An exposed helix is a difficult thing to bind, because it offers no deep pocket and its nonpolar side chains lie among polar and charged ones. A binder has to cover the former while leaving the latter with partners or access to water. Such a helix formed the main site on this target, a large polyvalent protein-associated domain-containing protein from Paenibacillus. The structures here were modeled, so every effect on binding should be read as a prediction, not a measurement.

Target sequence: MKNHKPSIKKLAKKLSKIAKEKGFMVQRYDAYSTNSVYLKLDYGVANSIRIGDHDGKKHLSYKFNLLTNIDKSYVEHGEYQRSYYCVEDFEKLIDDILNNKNNVLKKYGAHKYQRLMMKNQLENANKDGFWSKAKIV

Starting minibinder, 75 residues: MEFDDLTPDELALFREFEDLFRAEGLADNWAGDMARLVELMAGMSPEQRADADAKLRDDLDFLRDVAAARRRRQQ

Computed backbone of the complex, before any changes:
Amino acid sequence: MKNHKPSIKKLAKKLSKIAKEKGFMVQRYDAYSTNSVYLKLDYGVANSIRIGDHDGKKHLSYKFNLLTNIDKSYVEHGEYQRSYYCVEDFEKLIDDILNNKNNVLKKYGAHKYQRLMMKNQLENANKDGFWSKAKIV
Amino acid sequence: MEFDDLTPDELALFREFEDLFRAEGLADNWAGDMARLVELMAGMSPEQRADADAKLRDDLDFLRDVAAARRRRQQ
């Protein structure tokens, strides 16, 4: 029963606030037709988070899923290897996005990380699609 | 405080980035990126800042190529 679980919009606001406090640049896109909110972290360099109540589309680029309709977190195996979090595992999600950023920083270094953030902004300028429509929050 | 740390040459470099981002409709994005870069540079020694400046100039050349390539794909 999910009557007392936070709404997707409230979870997105909470997660956006915490991510900003942790030093992420956050862009948000609300997918009205699918009841999903997407948060792009550091212009995609630190991946993206989907918040929803159902499985997302496999062709969209996101690694982390916060789902209101599952009781247990799990990792999807296969090509995309996405992580799925139940609401009760919210703090684990926070730890994992930070660890992911740290891993990307270790791989590239701080300078190249910033270059990738700038590159992603310029490459996505004027593209059609929800990622080009995501707004800085 | 952050502006106290930037030299005229560093400000001129950041203006070149601003011009690039503005030409692509991303002026607000650059404001956020500049704040982040200033924060990173404030923690650097003078030698680290000189190295960062050289890398940023190389970045500017690279990013101009990225923007040009994107525009060619859209033609």

The starting binder gathered F17, L20, F21, L26 and L63 around the target's M118 and L122. Its second helix hydrogen bonded to target Q121, and its third ran past target H111, R115 and K119. Each candidate carried one or two swaps and was compared with the reference, the best design up to that point.

## Candidate 1: F21Y

F21Y, in the binder's first helix, came out far behind in the prediction. F21 had rested against the target's M118, Q121 and L122, whereas the tyrosine variant could not be placed with confidence. Tyrosine adds only a hydroxyl, which may have been stripped of water here without finding a partner.

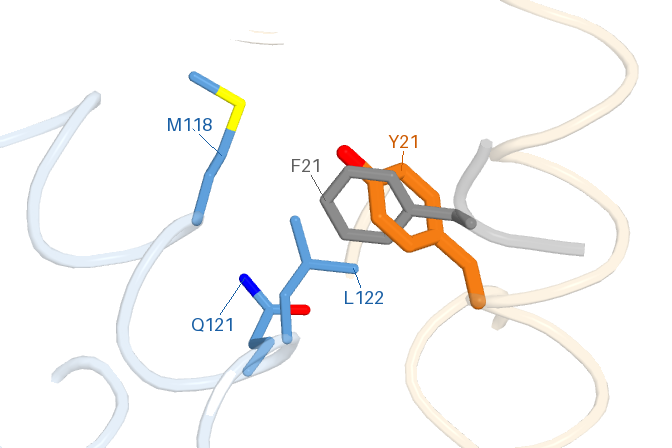
F21Y laid onto the earlier pose near target M118, Q121 and L122, with the old side chain gray, the new one orange and target residues blue. Only one of the repeated predictions is pictured each time, with dashes for its possible hydrogen bonds; the text counts only contacts that most of the models share.

## Candidate 2: F17Y

One turn earlier in the same helix, F17Y also finished far behind in the prediction. The phenylalanine had touched target M118, and no reliable complex emerged after the swap. A polar ring tip probably suited these nonpolar surroundings poorly, though it could also have disturbed the binder's own core.

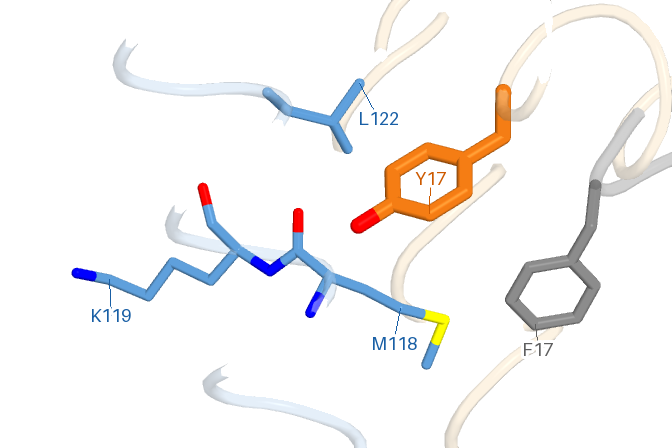
F17Y overlaid on the earlier pose, with target M118, K119 and L122.

## Candidate 3: F17Y and L37V

Combining F17Y with L37V in the second helix left the design far behind in the prediction. Binder L37 had only grazed target Q114, and the variant had no dependable pose. Since F17Y had done as badly alone, this revealed little about valine beyond its failure to compensate.

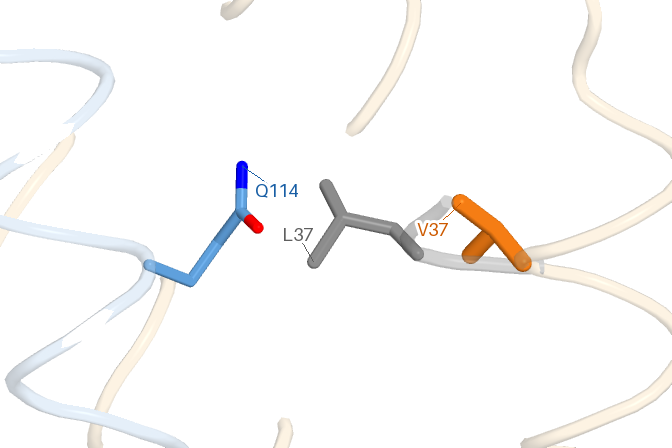
L37V overlaid on the earlier pose, beside target Q114.

## Candidate 4: K55L and R70P

The prediction put the third-helix pair K55L and R70P far behind. Binder K55 had lain against target H111, while R70 had hydrogen bonded to the backbone of target L122 and A125 and leaned on E123. No trustworthy arrangement remained. Proline cannot donate those bonds and tends to break helices, making it the natural suspect, but the swaps were not tested separately.

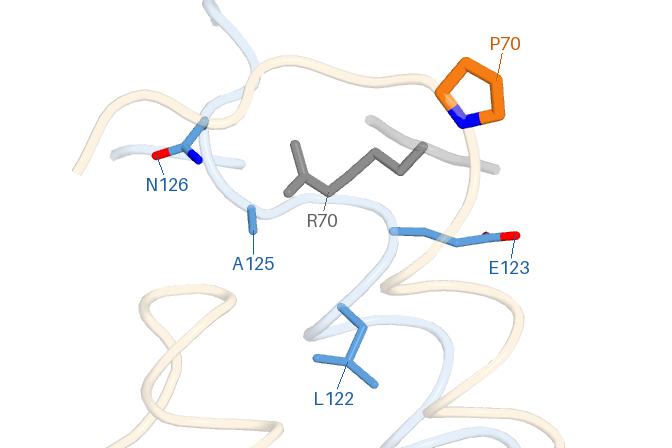
R70P overlaid on the earlier pose, with target L122, E123, A125 and N126.

## Candidate 5: N29P

N29P, at the start of the second helix, came out about level in the prediction. Proline only brushed target M118, and the hydrogen bonds from binder N29 and D33 to target Q121 disappeared. Meanwhile, binder L26 gained contact with target A125, and binder W30 with target M118. This packing may have offset the loss, and a helix usually tolerates proline in its first turn. The starting design remained the reference.

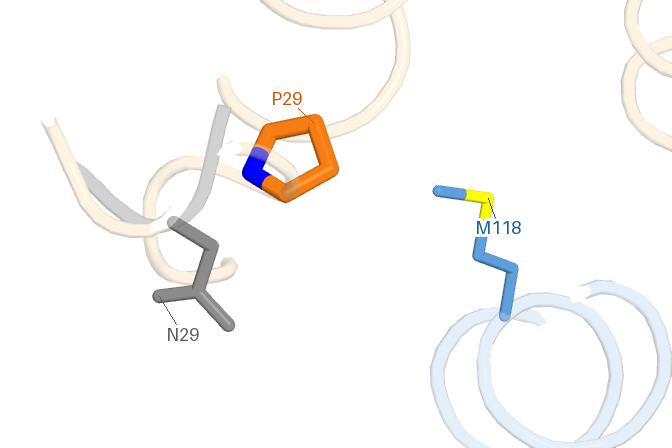
N29P near target M118, with the old binder laid onto the new pose.

## Candidate 6: R36M

With R36M in the second helix, the design fell behind in the prediction. Arginine had hydrogen bonded to the backbone of target G23, although it also sat near the like charge of target K101. Methionine scarcely reached target Q114. It removed the possible repulsion but gave up the hydrogen bond, apparently with little in return.

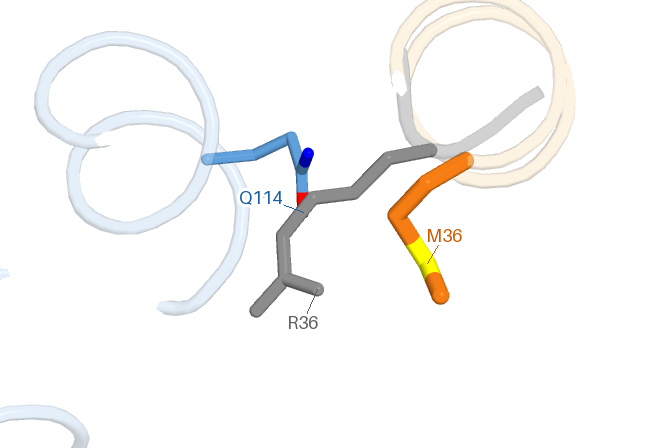
R36M near target Q114, with the old binder laid onto the new pose.

## Candidate 7: L26Y

L26Y, in the loop after the first helix, landed far behind in the prediction. Leucine had fitted against target Q121 and L122, but the tyrosine variant's placement was uncertain. A longer, rigid ring with a polar end may have been hard to accommodate there.

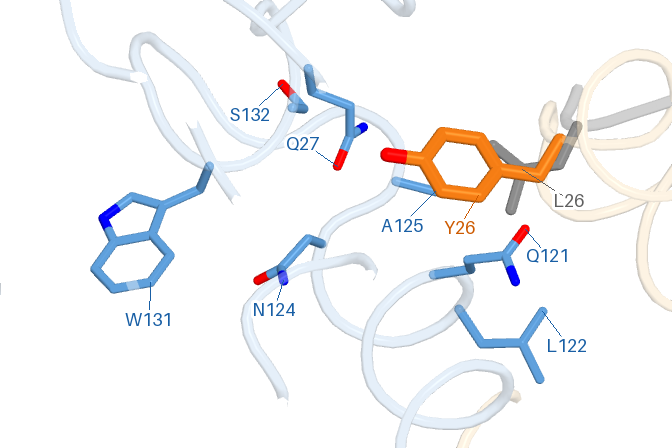
L26Y with nearby target residues, including Q121, L122, A125 and W131.

## Candidate 8: G32Y and L40I

G32Y and L40I, both in the second helix, together came out ahead in the prediction. Glycine had hardly touched target M25, whereas tyrosine packed against M25 and I136. Binder D33 also gained packing and a hydrogen bond with target Y43. Position 40 made no consistent target contact before or after. Filling the space beside M25 is the likelier explanation, although neither swap was isolated. Both were carried into the new reference.

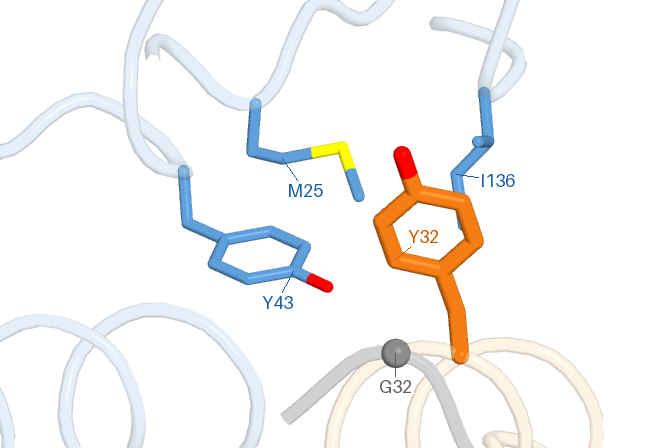
G32Y with target M25, Y43 and I136.

## Candidate 9: Q74R

Near the end of the third helix, Q74R came out behind in the prediction. Glutamine had lightly touched target N126, and arginine found no lasting contact. So small a change in contacts does not explain the setback.

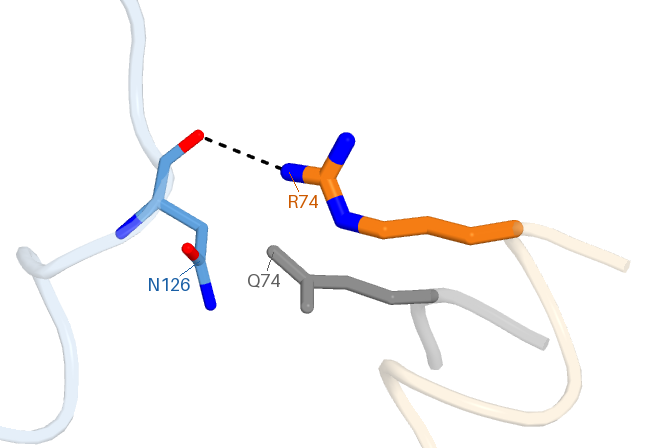
Q74R beside target N126.

## Candidate 10: R36Y

R36Y ran roughly even with the reference in the prediction. By now the binder's arginine no longer bonded to target G23, though it still lay near target K101. Tyrosine removed that charge but only skimmed target Q114. Neutrality alone seemed to bring no benefit, and the swap was not kept.

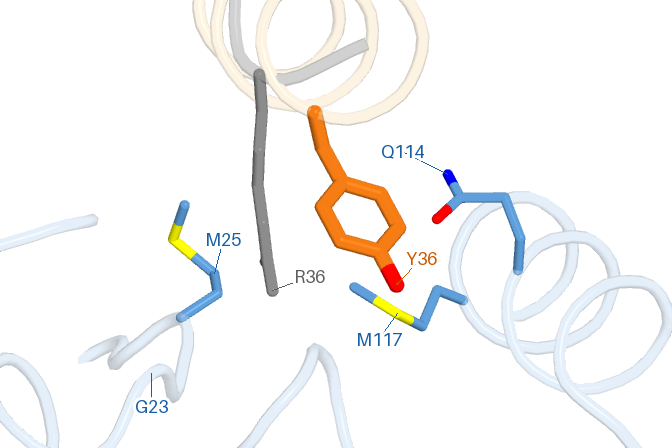
R36Y with target G23, M25, Q114 and M117.

## Candidate 11: R36N

At the same position, R36N moved ahead in the prediction. In place of an arginine near target K101, the binder had an asparagine that packed against target Q114 and hydrogen bonded to it. Binder D33 traded its contacts with target Y43 for a hydrogen bond to Q114 and packing on M118. Binder L37 also settled against Q114, while D59 lost its packing on target H111.

Methionine and tyrosine had been neutral too, so the advantage probably came from a short amide able to pair with the target's glutamine. This design became the reference.

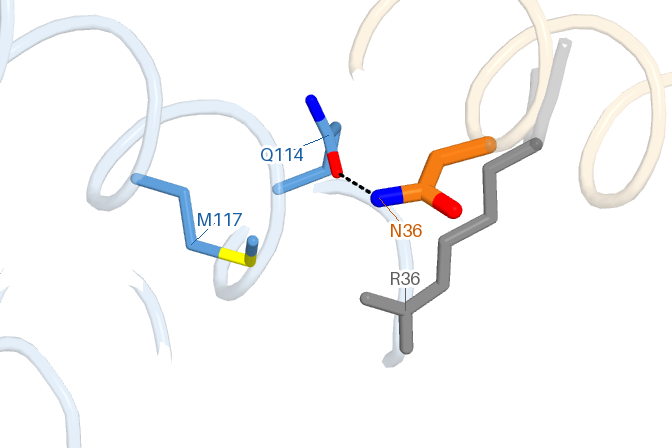
R36N with target Q114 and M117, the old binder laid onto the new pose.

## Candidate 12: L20W and Y32M

Pairing L20W in the first helix with Y32M in the second sent the design far behind in the prediction. The new side chains kept the old partners, target L122 and M25 respectively, but contacts shifted elsewhere. Binder I40, M44 and A52 met target H111, while D59 lost its hydrogen bond to it. Binder L26 and N29 lost their packing on target L122 and Q121, respectively. This suggests a less favorable seating of the binder, for which either swap could have been responsible.

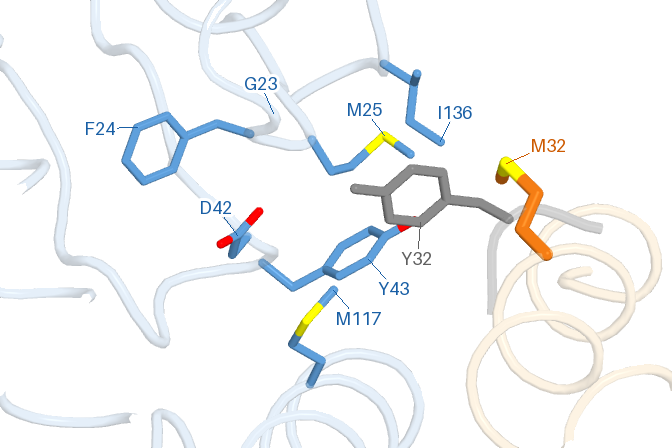
Y32M with surrounding target residues, including M25, Y43, M117 and I136.

## Candidate 13: D33N

D33N, in the second helix, came out ahead in the prediction. Like aspartate, asparagine hydrogen bonded to target Q114 and Q121 and packed on M118. Elsewhere, binder F17 lost touch with M118. The contacts alone do not account for the gain, but a neutral amide should be easier to bury beside methionine than a carboxylate, and it can donate hydrogen bonds as well as accept them. The swap joined the reference.

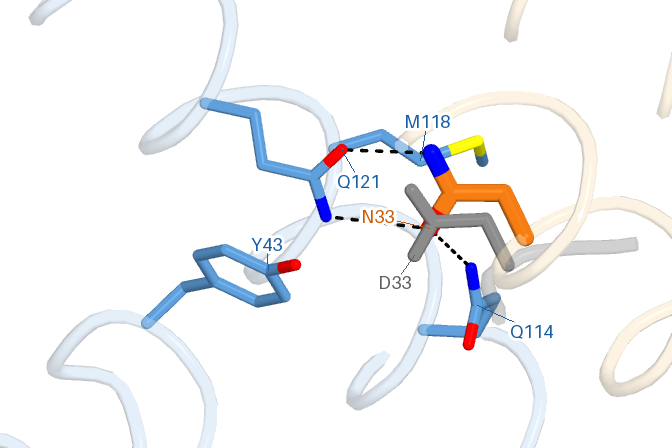
D33N with target Y43, Q114, M118 and Q121.

## Candidate 14: F21L and K55F

F21L in the first helix, together with K55F in the third, ended far behind in the prediction. F21 had covered target M118, Q121 and L122, and K55 had met target H111. The variant yielded no convincing pose. Leucine may have covered too little of the nonpolar patch, but the loss of lysine could equally have mattered.

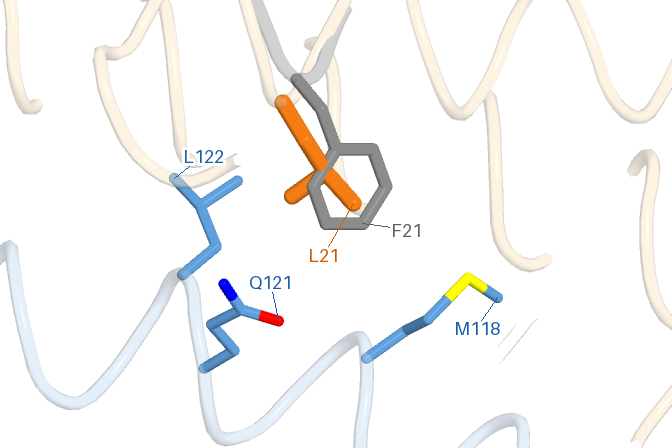
F21L with target M118, Q121 and L122.

## Candidate 15: D58N

The prediction placed D58N, in the third helix, about level with the reference. Aspartate had formed a salt bridge with target R115, and asparagine made no persistent contact. That bridge appeared dispensable, perhaps because binder D59 also paired with R115. D58 was retained.

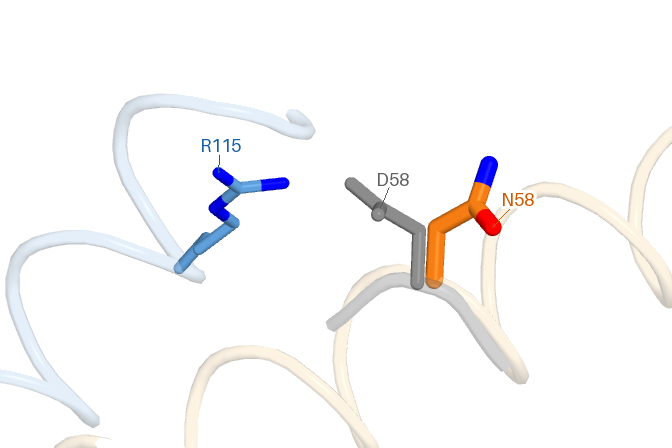
D58N beside target R115.

## Candidate 16: N33T

N33T dropped far behind in the prediction. Threonine still touched target M118 but made no hydrogen bonds to Q114 or Q121. Binder F17 regained M118, while Y32 lost target Y43, L37 lost M118, and D58 lost its bridge to R115. Threonine is neutral but shorter and branched near the backbone, so it probably could not span the glutamines as aspartate and asparagine had.

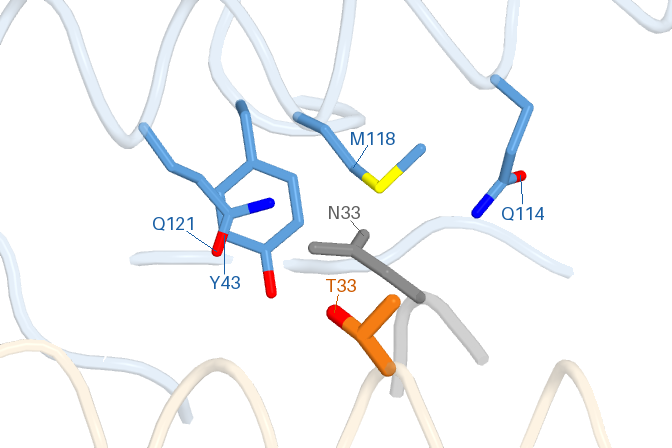
N33T with target Y43, Q114, M118 and Q121.

## Candidate 17: L37N

In the middle of the second helix, L37N came out far behind in the prediction. Leucine had packed on target Q114 and M118, whereas asparagine offered a hydrogen bond to Q114 instead. Binder N33 lost its own bond to Q114 and its contact with M118, and Y32 lost target Y43, although F17 returned to M118. The extra amide may have competed with N33 while removing useful nonpolar cover.

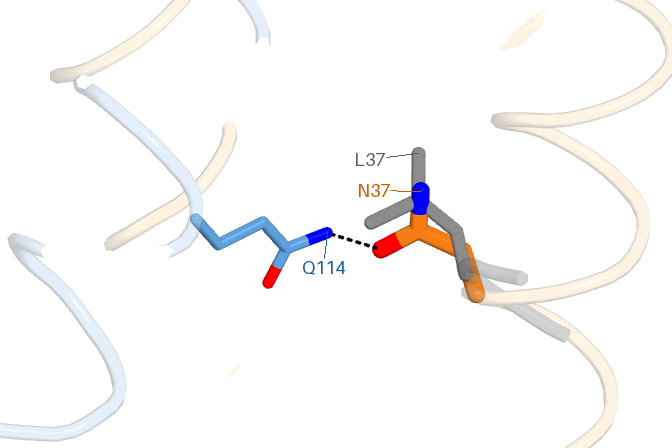
L37N near target Q114, with the old binder laid onto the new pose.

## Candidate 18: F21W

F21W finished about even in the prediction. Tryptophan preserved the packing on target M118, Q121 and L122 and added a hydrogen bond to Q121. Binder N29 lost its hold on that glutamine, so the new bond looked like an exchange, and binder Q74 gained contact with target N126. Since this larger ring was tolerated, tyrosine's earlier trouble more likely involved the position of its hydroxyl than bulk alone. The reference kept F21.

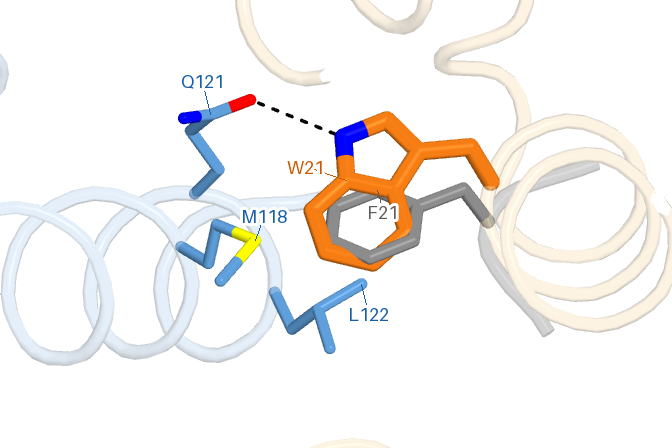
F21W with target M118, Q121 and L122.

## The resulting design

Candidate 13 was the best overall, carrying G32Y, D33N, R36N and L40I, all in the second helix. It came out far ahead of the start in the prediction, with a confidently modeled interface in which binder I40 now packed on target A110 and Q114.

Final sequence: MEFDDLTPDELALFREFEDLFRAEGLADNWAYNMANLVEIMAGMSPEQRADADAKLRDDLDFLRDVAAARRRRQQ

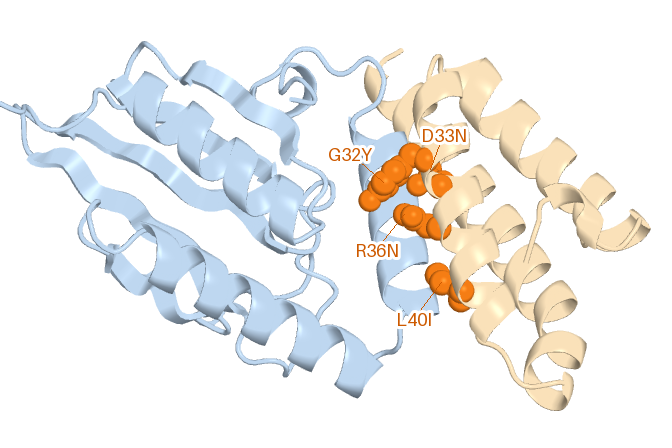
The whole final complex, with the target pale blue, the binder pale orange and side chains that differ from the start shown as orange spheres.

## What this target wanted

The predictions favored nonpolar cover over target M118 and L122, supplied by binder L20, F21, L26, L37 and L63. Position 21 accepted phenylalanine or tryptophan. Tyrosine at 17, 21 or 26 and asparagine at 37 were strongly disfavored.

Beside that patch, the predictions favored asparagines at binder positions 33 and 36, with N33 linking target Q114 and Q121 and N36 pairing with Q114. Neutral replacements that missed these hydrogen bonds brought no gain, and threonine at 33 was especially costly. Tyrosine at 32, against target M25 and Y43, was part of a favorable pair with I40.

Along the third helix, the best model retained binder D59 against target H111 and R115, and binder R70 against the backbone of target L122 and A125. The D58 salt bridge looked optional, and arginine at 74 was disfavored. Proline was tolerated at the start of the second helix, but the design with proline at 70 fared poorly, as did both that replaced K55, though each carried a second swap.